The binder, an antibody Fv, covers a surface of strands, loops and a little helix on UPF0225 protein HQ393_02595 from Betaproteobacteria. All structures and binding effects here are model predictions, not experimental findings.

Target: MPVTSTVKAEPCPCGGAQYQQCCQPYHQGHRVETPEQLMRSRYSAYVLGLEDYLLASWHASTRPSQLDLNEEPKAKWLGLTVHHAESDGDQGVVSFVARYKVGGRAYRLSEHSRFVREEGRWFYVDGEVAES

Starting binder: VH: QVQLVQSGAEVQKPGASVKVSCKASGYSSSYVQVNWVRQATGQGLEWMGWMMSSLALTGYAQKFQGRVTLTRNTSISTAYMELTSLRSEDTAVYYCATPSEDADEDDDDLAYWGQGTLVTVSS VL: DIQLTQSPSSLSASVGDSVTITCRASQGISNELAWYQQRPGKVPEVLIYAADKLASGVPSRFSGSGSGTDFTLTISSLQPEDVATYYCQKYNNNLRTFGQGTRLEIK

Folding the sequences together gives this model.
Amino acid sequence: MPVTSTVKAEPCPCGGAQYQQCCQPYHQGHRVETPEQLMRSRYSAYVLGLEDYLLASWHASTRPSQLDLNEEPKAKWLGLTVHHAESDGDQGVVSFVARYKVGGRAYRLSEHSRFVREEGRWFYVDGEVAES
Amino acid sequence: QVQLVQSGAEVQKPGASVKVSCKASGYSSSYVQVNWVRQATGQGLEWMGWMMSSLALTGYAQKFQGRVTLTRNTSISTAYMELTSLRSEDTAVYYCATPSEDADEDDDDLAYWGQGTLVTVSS
Amino acid sequence: DIQLTQSPSSLSASVGDSVTITCRASQGISNELAWYQQRPGKVPEVLIYAADKLASGVPSRFSGSGSGTDFTLTISSLQPEDVATYYCQKYNNNLRTFGQGTRLEIK
């Protein structure tokens, strides 16, 4: 379980404000209200190795049985840019680009991610990768 | 030395699903990006998608979005490709393939290929 | 989606000839292009990556060139074992697309 020291003003991995005021409340159990909040908090969870948060926020229909974020070589996350986010009722989409590096190799993930809300909670379902 | 060993040939009826396995051995990293490529008889190569195993990240070719699902079981170093709603046009040899272990940032070619799995879809 | 068009679709040449196969991308892909050889009944094998870099163990008679949208594979002294179908493949943005292939025969 990640432990964040109090007092330090650290930028949120997702590019928002300070972590304590951006993604940390969601990682600590505060309910996300939008697909964009969920996507940003999931990106930050990848950066911080928060496997339980990622699995819990994944829709059951697509959820992997486990993650191995803390095994070597670890992913080194290089940044997130959100291009578009919207929701209509219990459906949501977010378009983003994330960059990361694993084993000396850099990768670009451009995705149109799909989200659904069930019983008041948003879940990540899956995404369609894109050239741009 | 990386080796990719795939499951055996399959015969399926239209409308069914097929799940092909790809066991990787001889690699030093659990972060192998496994790609899936198919080839109908006498036809070209067609990329279907990739999975970055440890991260559970996937990317699918647009043609296959919604019909293909890539999964894995890391405890046995095995990747899976499942294709649903099969039609006769899905008859092909299906390959798993991975980039080189020693790749630099520009070396993202598919260096290792499994032996292929023939899937035949017929009524 | 970025599309790759190979030319020619097939060709026939003699041992010792130099042959050139082209691959044209519908959008710029920098140098992120690979070439594969698939001999009859065999799995594909990489020849060239990053447009012009020779993969390990590949004979030096194979060479690649190009950047952006226009790429070539050259076989400078054709050998009998070069009978195969050749594919280009782009991999920029971690999305892969193959060209339709070029069948090479020896006359």
């Amino acid at each position: 379980m990640p432990v964040t020291s109090t007092v330090k003003a650290e930028p949120c991995p997702c590019g928002g404000a300070q972590y304590q005021q951006c993604c940390q409340p969601y990682h600590q159990g505060h309910r996300v209200e939008t697909p964009e909040q969920l996507m940003r908090s999931r990106y930050s969870a990848y950066v911080l190795g928060l496997e339980d948060y990622l699995l819990a926020s994944w829709h059951a229909s697509t959820r992997p049985s486990q993650l191995d974020l803390n095994e070597e070589p670890k992913a080194k996350w290089l940044g997130l840019t959100v291009h578009h986010a919207e929701s209509d009722g219990d459906q949501g989409v977010v378009s983003f680009v994330a960059r990361y590096k694993v084993g000396g190799r850099a990768y670009r993930l451009s995705e149109h991610s799909r989200f659904v809300r069930e019983e008041g909670r948003w879940f990540y379902v899956d995404g369609e990768v894109a050239e741009s | 030395q990386v080796q990719l060993v795939q499951s055996g040939a399959e015969v399926q009826k239209p409308g069914a699903s097929v799940k092909v396995s790809c066991k990787a051995s001889g690699y030093s990293s659990s972060y192998v990006q496994v790609n899936w490529v198919r080839q109908a008889t006498g036809q070209g190569l067609e990329w279907m998608g990739w999975m970055m195993s440890s991260l559970a990240l996937t990317g699918y070719a647009q043609k296959f979005q919604g019909r293909v699902t890539l999964t894995r079981n890391t405890s046995i170093s095995t990747a899976y490709m499942e294709l649903t709603s099969l039609r006769s046009e899905d008859t092909a040899v299906y390959y798993c393939a991975t980039p080189s272990e020693d790749a630099d940032e520009d070396d993202d070619d598919l260096a290792y290929w499994g032996q292929g799995t023939l899937v035949t879809v017929s009524s | 989606d970025i599309q790759l068009t190979q030319s020619p679709s097939s060709l026939s040449a003699s041992v010792g000839d130099s042959v050139t196969i082209t691959c044209r991308a519908s959008q710029g892909i920098s140098n992120e292009l690979a070439w594969y050889q698939q001999r009859p009944g065999k799995v594909p094998e990489v020849l060239i990556y990053a447009a012009d870099k020779l993969a390990s163990g590949v004979p030096s008679r194979f060479s690649g060139s190009g950047s952006g949208t226009d790429f070539t594979l050259t076989i400078s002294s054709l050998q009998p074992e070069d009978v195969a179908t050749y594919y280009c493949q782009k991999y920029n943005n971690n999305l892969r697309t193959f060209g339709q292939g070029t069948r090479l025969e020896i006359k």

HC and LC mark the binder's heavy and light chains, each numbered sequentially; unprefixed residues are the target's. Each round alters the parent, the best design so far, which only an improvement replaces.

## Round 1: HC Q33R

Does HC Q33R damage the interface? Yes, predicted binding suffers greatly. This CDR-H1 glutamine only grazes Y107, and with arginine no reliable pose emerges. A long, positive side chain may fit poorly near the target's own arginines.

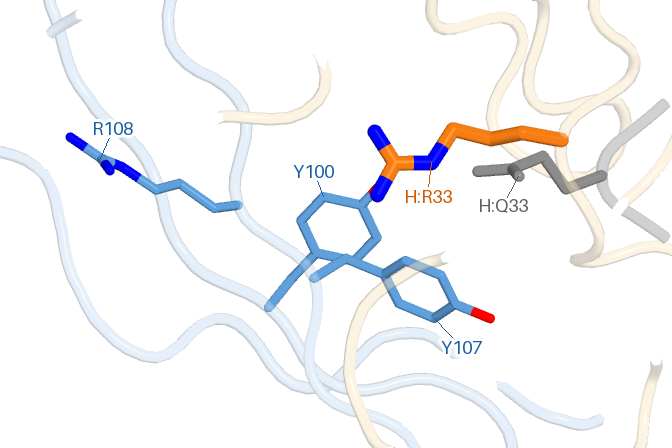
HC Q33R near Y100, Y107 and R108, with the old side chain gray, the new one orange and target residues blue. Throughout, dashed lines are the polar contacts of just the one model drawn; the description keeps to bonds found in a majority of the models.

## Round 2: HC W50I

Would HC W50I make binding worse or better? Neither, the model suggests. The CDR-H2 tryptophan rests on L109, whereas the smaller isoleucine makes no lasting contact, and LC N93 loses a hydrogen bond to E131. The large ring appears dispensable here.

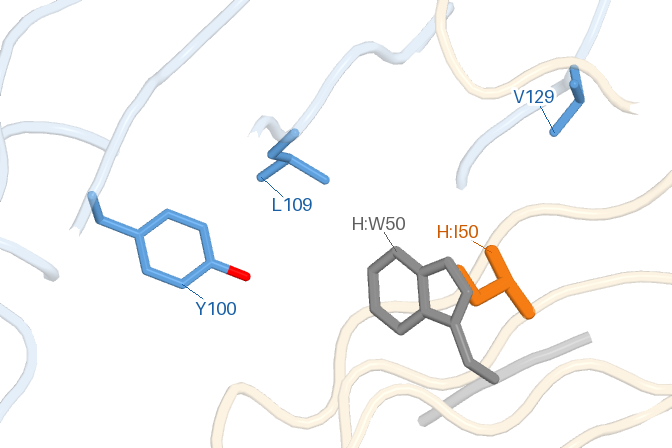
HC W50I with Y100, L109 and V129.

## Round 3: HC Y31H

Which way does HC Y31H move predicted binding? Downward. The CDR-H1 tyrosine lies against E72, P73 and V102; histidine keeps only V102. Losing touch with that loop may outweigh a new hydrogen bond from HC Q65 to D126.

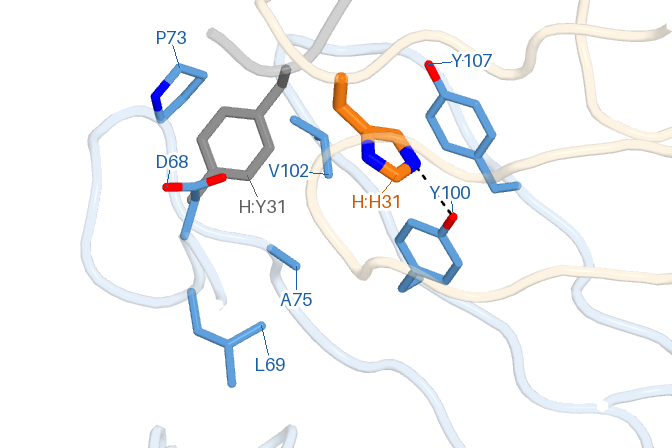
HC Y31H with surrounding residues, including P73 and V102.

## Round 4: HC S54G and D104G

Do HC S54G and D104G together harm the interface? Yes, expected binding suffers badly, and no dependable pose remains. In the parent, HC S54 hydrogen-bonds to D68, backbone to backbone, and HC D104 brushes R105. Glycines could loosen CDR-H2 and CDR-H3, but neither change is tested alone.

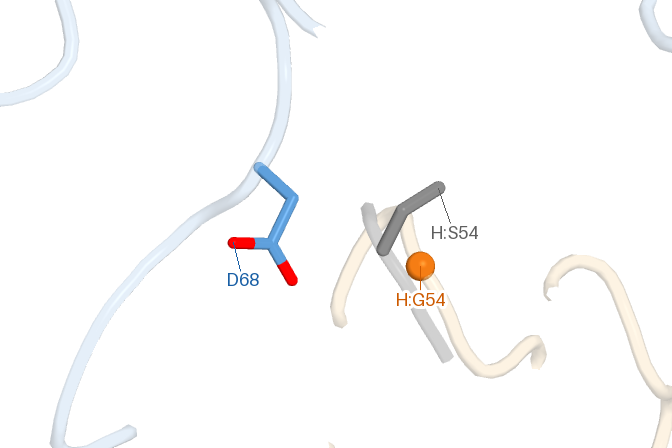
HC S54G beside D68.

## Round 5: LC N94Q

Would LC N94Q make this binder worse or better? Better, by prediction, and it becomes the parent. The CDR-L3 asparagine hardly reaches R108, while glutamine, one carbon longer, settles against Y107. That reach plausibly helps, as may new contacts from HC Q65 to D126 and G127.

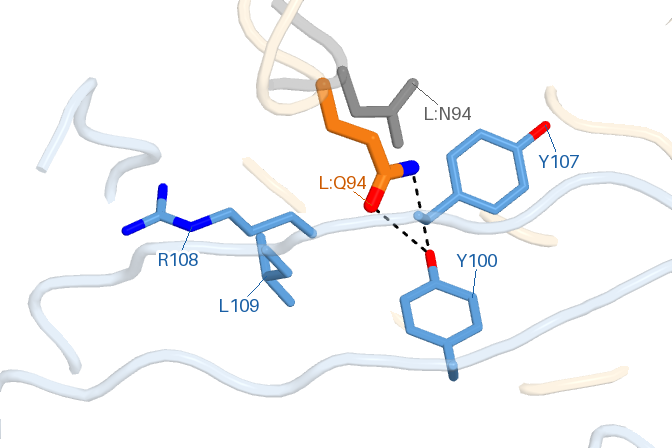
LC N94Q with Y100, Y107, R108 and L109.

## Round 6: LC N93D

Where does LC N93D take computed binding? Sharply downward. This CDR-L3 asparagine hydrogen-bonds to R108 and the backbone of E131; the variant has no trustworthy pose. Aspartate might seem suited to R108, but it lacks the amide's hydrogen-bond donor and may repel E131.

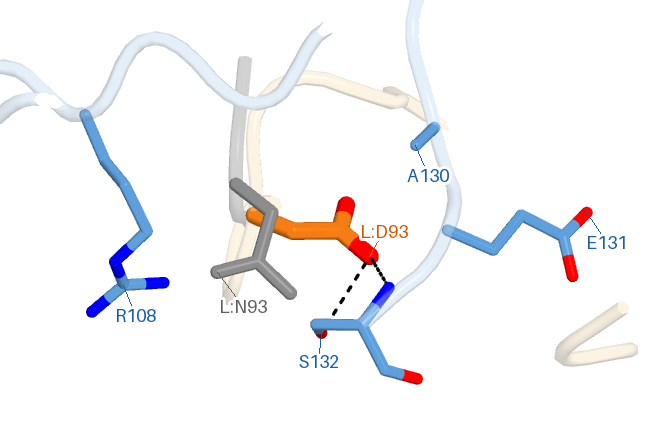
LC N93D with R108, A130, E131 and S132.

## Round 7: HC A56D and S100N

Is the interface hurt by HC A56D with S100N? Yes, predicted binding falls steeply, leaving no credible pose. In the parent, HC A56 in CDR-H2 nestles against P64, and HC S100 in CDR-H3 makes a backbone hydrogen bond to R105. Burying a charge against proline could be costly, though either change may be responsible.

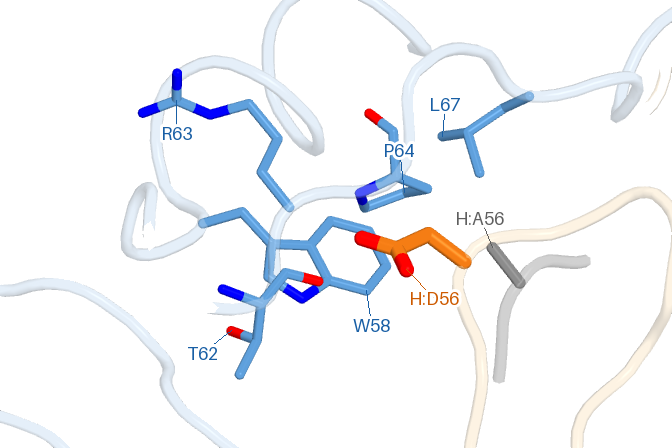
HC A56D, laid onto the parent's pose, near W58, P64 and L67.

## Round 8: HC T58L

Would HC T58L leave binding worse or better? Much worse, in the model. The CDR-H2 threonine skims E111 and Y124, and leucine skims E111 and V129. HC Q65 loses its contacts with D126 and G127, so the bulkier, nonpolar residue may unsettle the neighboring framework.

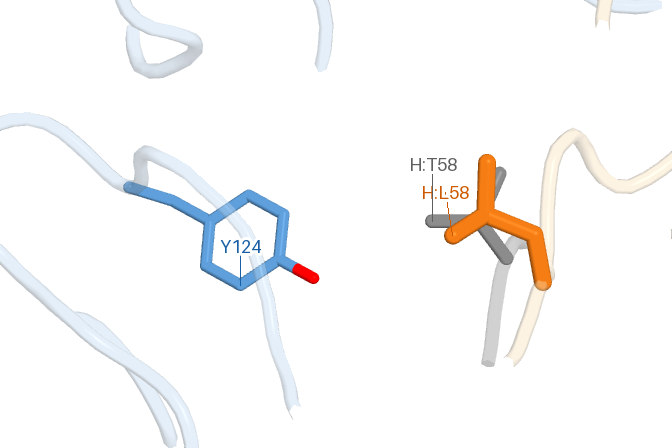
HC T58L beside Y124.

## Round 9: HC S30R and Y31A

In which direction do HC S30R and Y31A shift predicted binding? Strongly upward, and both join the parent. In CDR-H1, serine makes no stable contact, but arginine hydrogen-bonds to the backbone of E72. Alanine keeps V102 while giving up tyrosine's packing on P73 and hydrogen bonds to the P73 and A75 backbones. Arginine suits this acidic loop and may supply an anchor that the round 3 variant lacks, but the credit belongs to the pair.

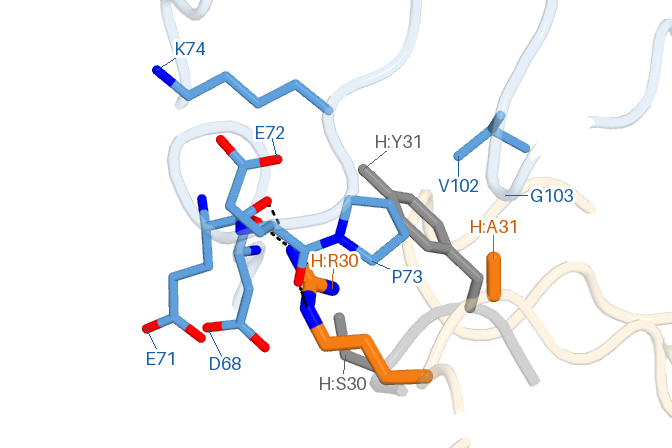
HC S30R and Y31A with nearby residues, including E72, P73 and V102.

## Round 10: HC S100P and LC L95I

Does combining HC S100P with LC L95I weaken the interface? Yes, modelled binding suffers. Proline retains the backbone hydrogen bond to R105, and isoleucine in CDR-L3 covers V129, A130 and E131 as leucine does. HC W50 loses contact with V129, but the contacts offer no clear explanation.

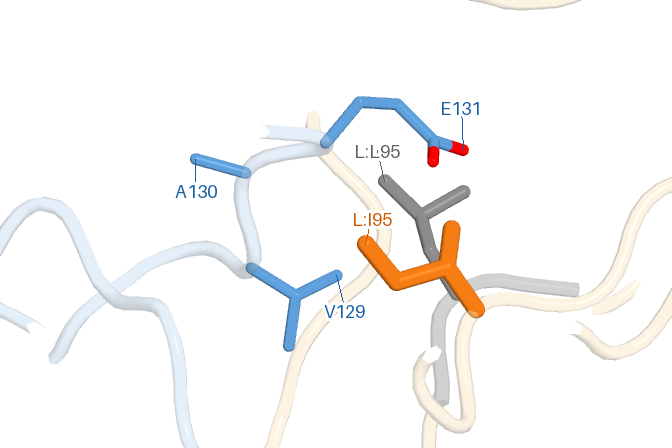
LC L95I against V129, A130 and E131.

## Round 11: HC P99L

Would HC P99L make binding worse or better? It is predicted to stay about level, so the parent stands. Leucine leans on R105, which the CDR-H3 proline scarcely touches. HC L57 also gains L109 and LC N93 gains E131, yet the added packing brings no evident benefit.

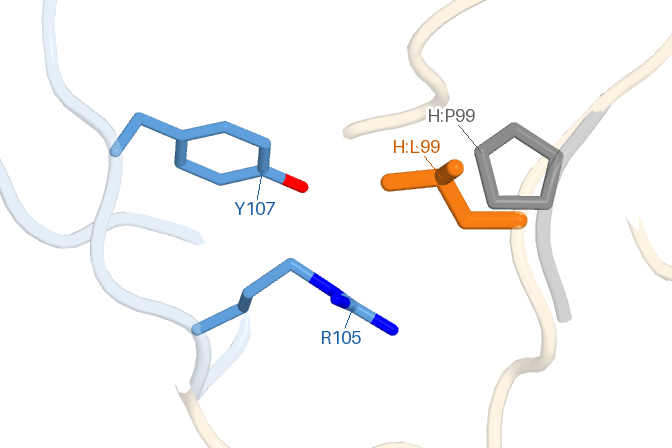
HC P99L near R105 and Y107.

## Round 12: HC Q33R and P99L

Which way does expected binding go with HC Q33R and P99L? Far downward. Arginine presses on Y107 and leucine on R105, both previously just grazed, while LC Q94 loses Y107 and LC L95 loses A130. Since leucine alone is neutral and arginine also fares badly in round 1, arginine is the likely cause, perhaps by crowding CDR-L3.

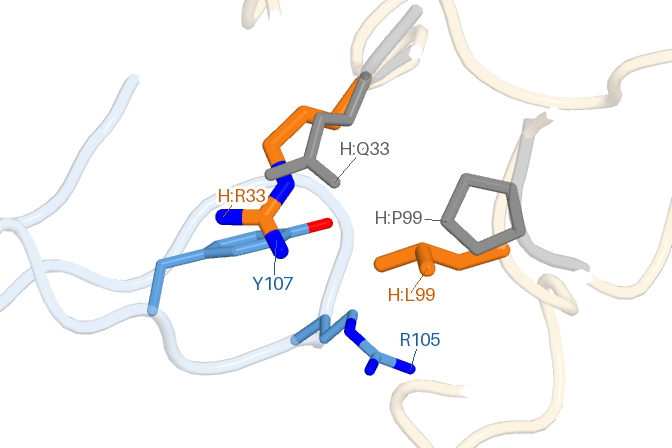
HC Q33R and P99L with R105 and Y107.

## Round 13: HC S100P and E101P

Do HC S100P and E101P damage the interface? No, binding is predicted to hold, and the parent stays. The backbone hydrogen bond from HC 100 to R105 fades to a light touch, and proline at HC 101 brushes G103 and R105, where glutamate has no steady partner. That hydrogen bond seems inessential in this setting.

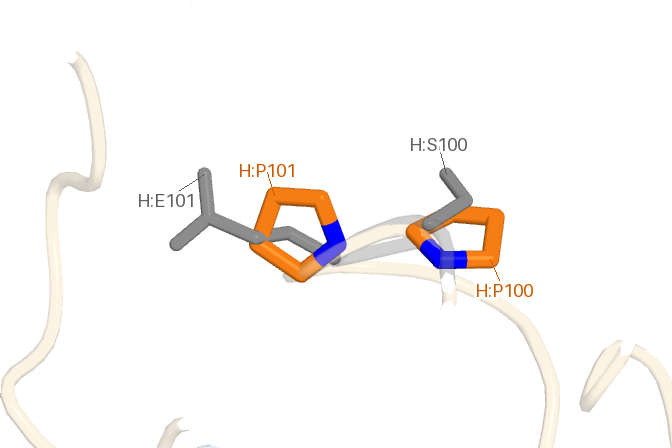
HC S100P and E101P, with no target residue close enough to draw.

## Round 14: HC V32M and S100P

Would HC V32M with S100P make the binder worse or better? Worse, as computed. Neither valine nor methionine at this CDR-H1 position holds a target contact, and proline preserves the bond to R105. The contacts leave the decline unexplained.

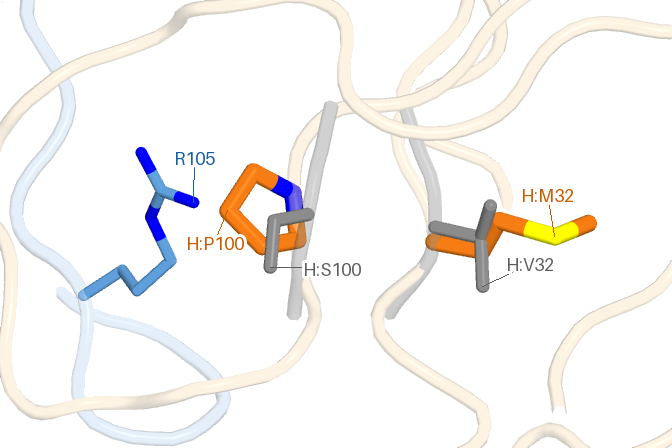
HC V32M and S100P with R105.

## Round 15: HC L55F and P99Q

How do HC L55F and P99Q move predicted binding? Steeply downward. In CDR-H2, phenylalanine keeps leucine's contacts with A75 and Y100 and adds L69 and V102, but loses the backbone hydrogen bond to Y46. Glutamine rests on R105, which proline only skims. HC M52, Y60 and Q65 also lose contacts, so the ring may wedge the loop out of place, though the two changes are not separated.

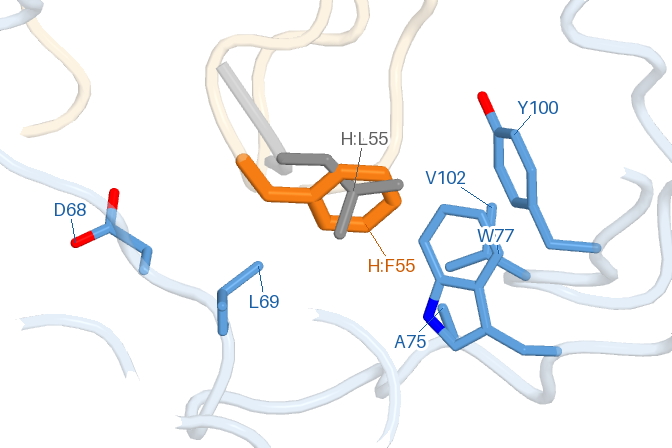
HC L55F among L69, A75, W77, Y100 and V102.

## What this target wants

The best design comes from round 9 and carries HC S30R, HC Y31A and LC N94Q. It is predicted to bind far better than the start, with a confidently modelled interface.

Final binder: VH: QVQLVQSGAEVQKPGASVKVSCKASGYSSRAVQVNWVRQATGQGLEWMGWMMSSLALTGYAQKFQGRVTLTRNTSISTAYMELTSLRSEDTAVYYCATPSEDADEDDDDLAYWGQGTLVTVSS VL: DIQLTQSPSSLSASVGDSVTITCRASQGISNELAWYQQRPGKVPEVLIYAADKLASGVPSRFSGSGSGTDFTLTISSLQPEDVATYYCQKYNNQLRTFGQGTRLEIK

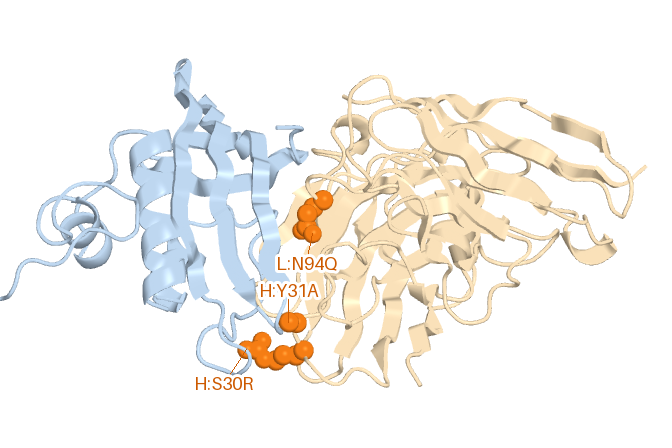
The final complex, target pale blue and binder pale orange, with side chains that differ from the start as orange spheres.

The predictions favor a nonpolar CDR-H2 center: HC M52, L55 and L57 on the patch formed by Y46, W77, Y100, V102 and Y107, with small HC A56 against P64. Beside it, they favor arginine at HC 30, reaching the E72 backbone, paired with alanine at HC 31.

In CDR-L3, they favor a neutral amide at LC 93, the longer glutamine at LC 94 for Y107, and leucine at LC 95 along V129 to E131. Salt bridges join LC K90 to E131 and HC D108 to R105, and framework residues HC Y60, Q62 and Q65 line D126 to V129, though none of these is varied.

HC 50 tolerates isoleucine and HC 99 leucine, without predicted gain. The model disfavors HC Q33R, Y31H and T58L, and LC N93D. Glycines at HC 54 and 104, aspartate at HC 56 and phenylalanine at HC 55 also merit caution, although each is seen only in a paired change.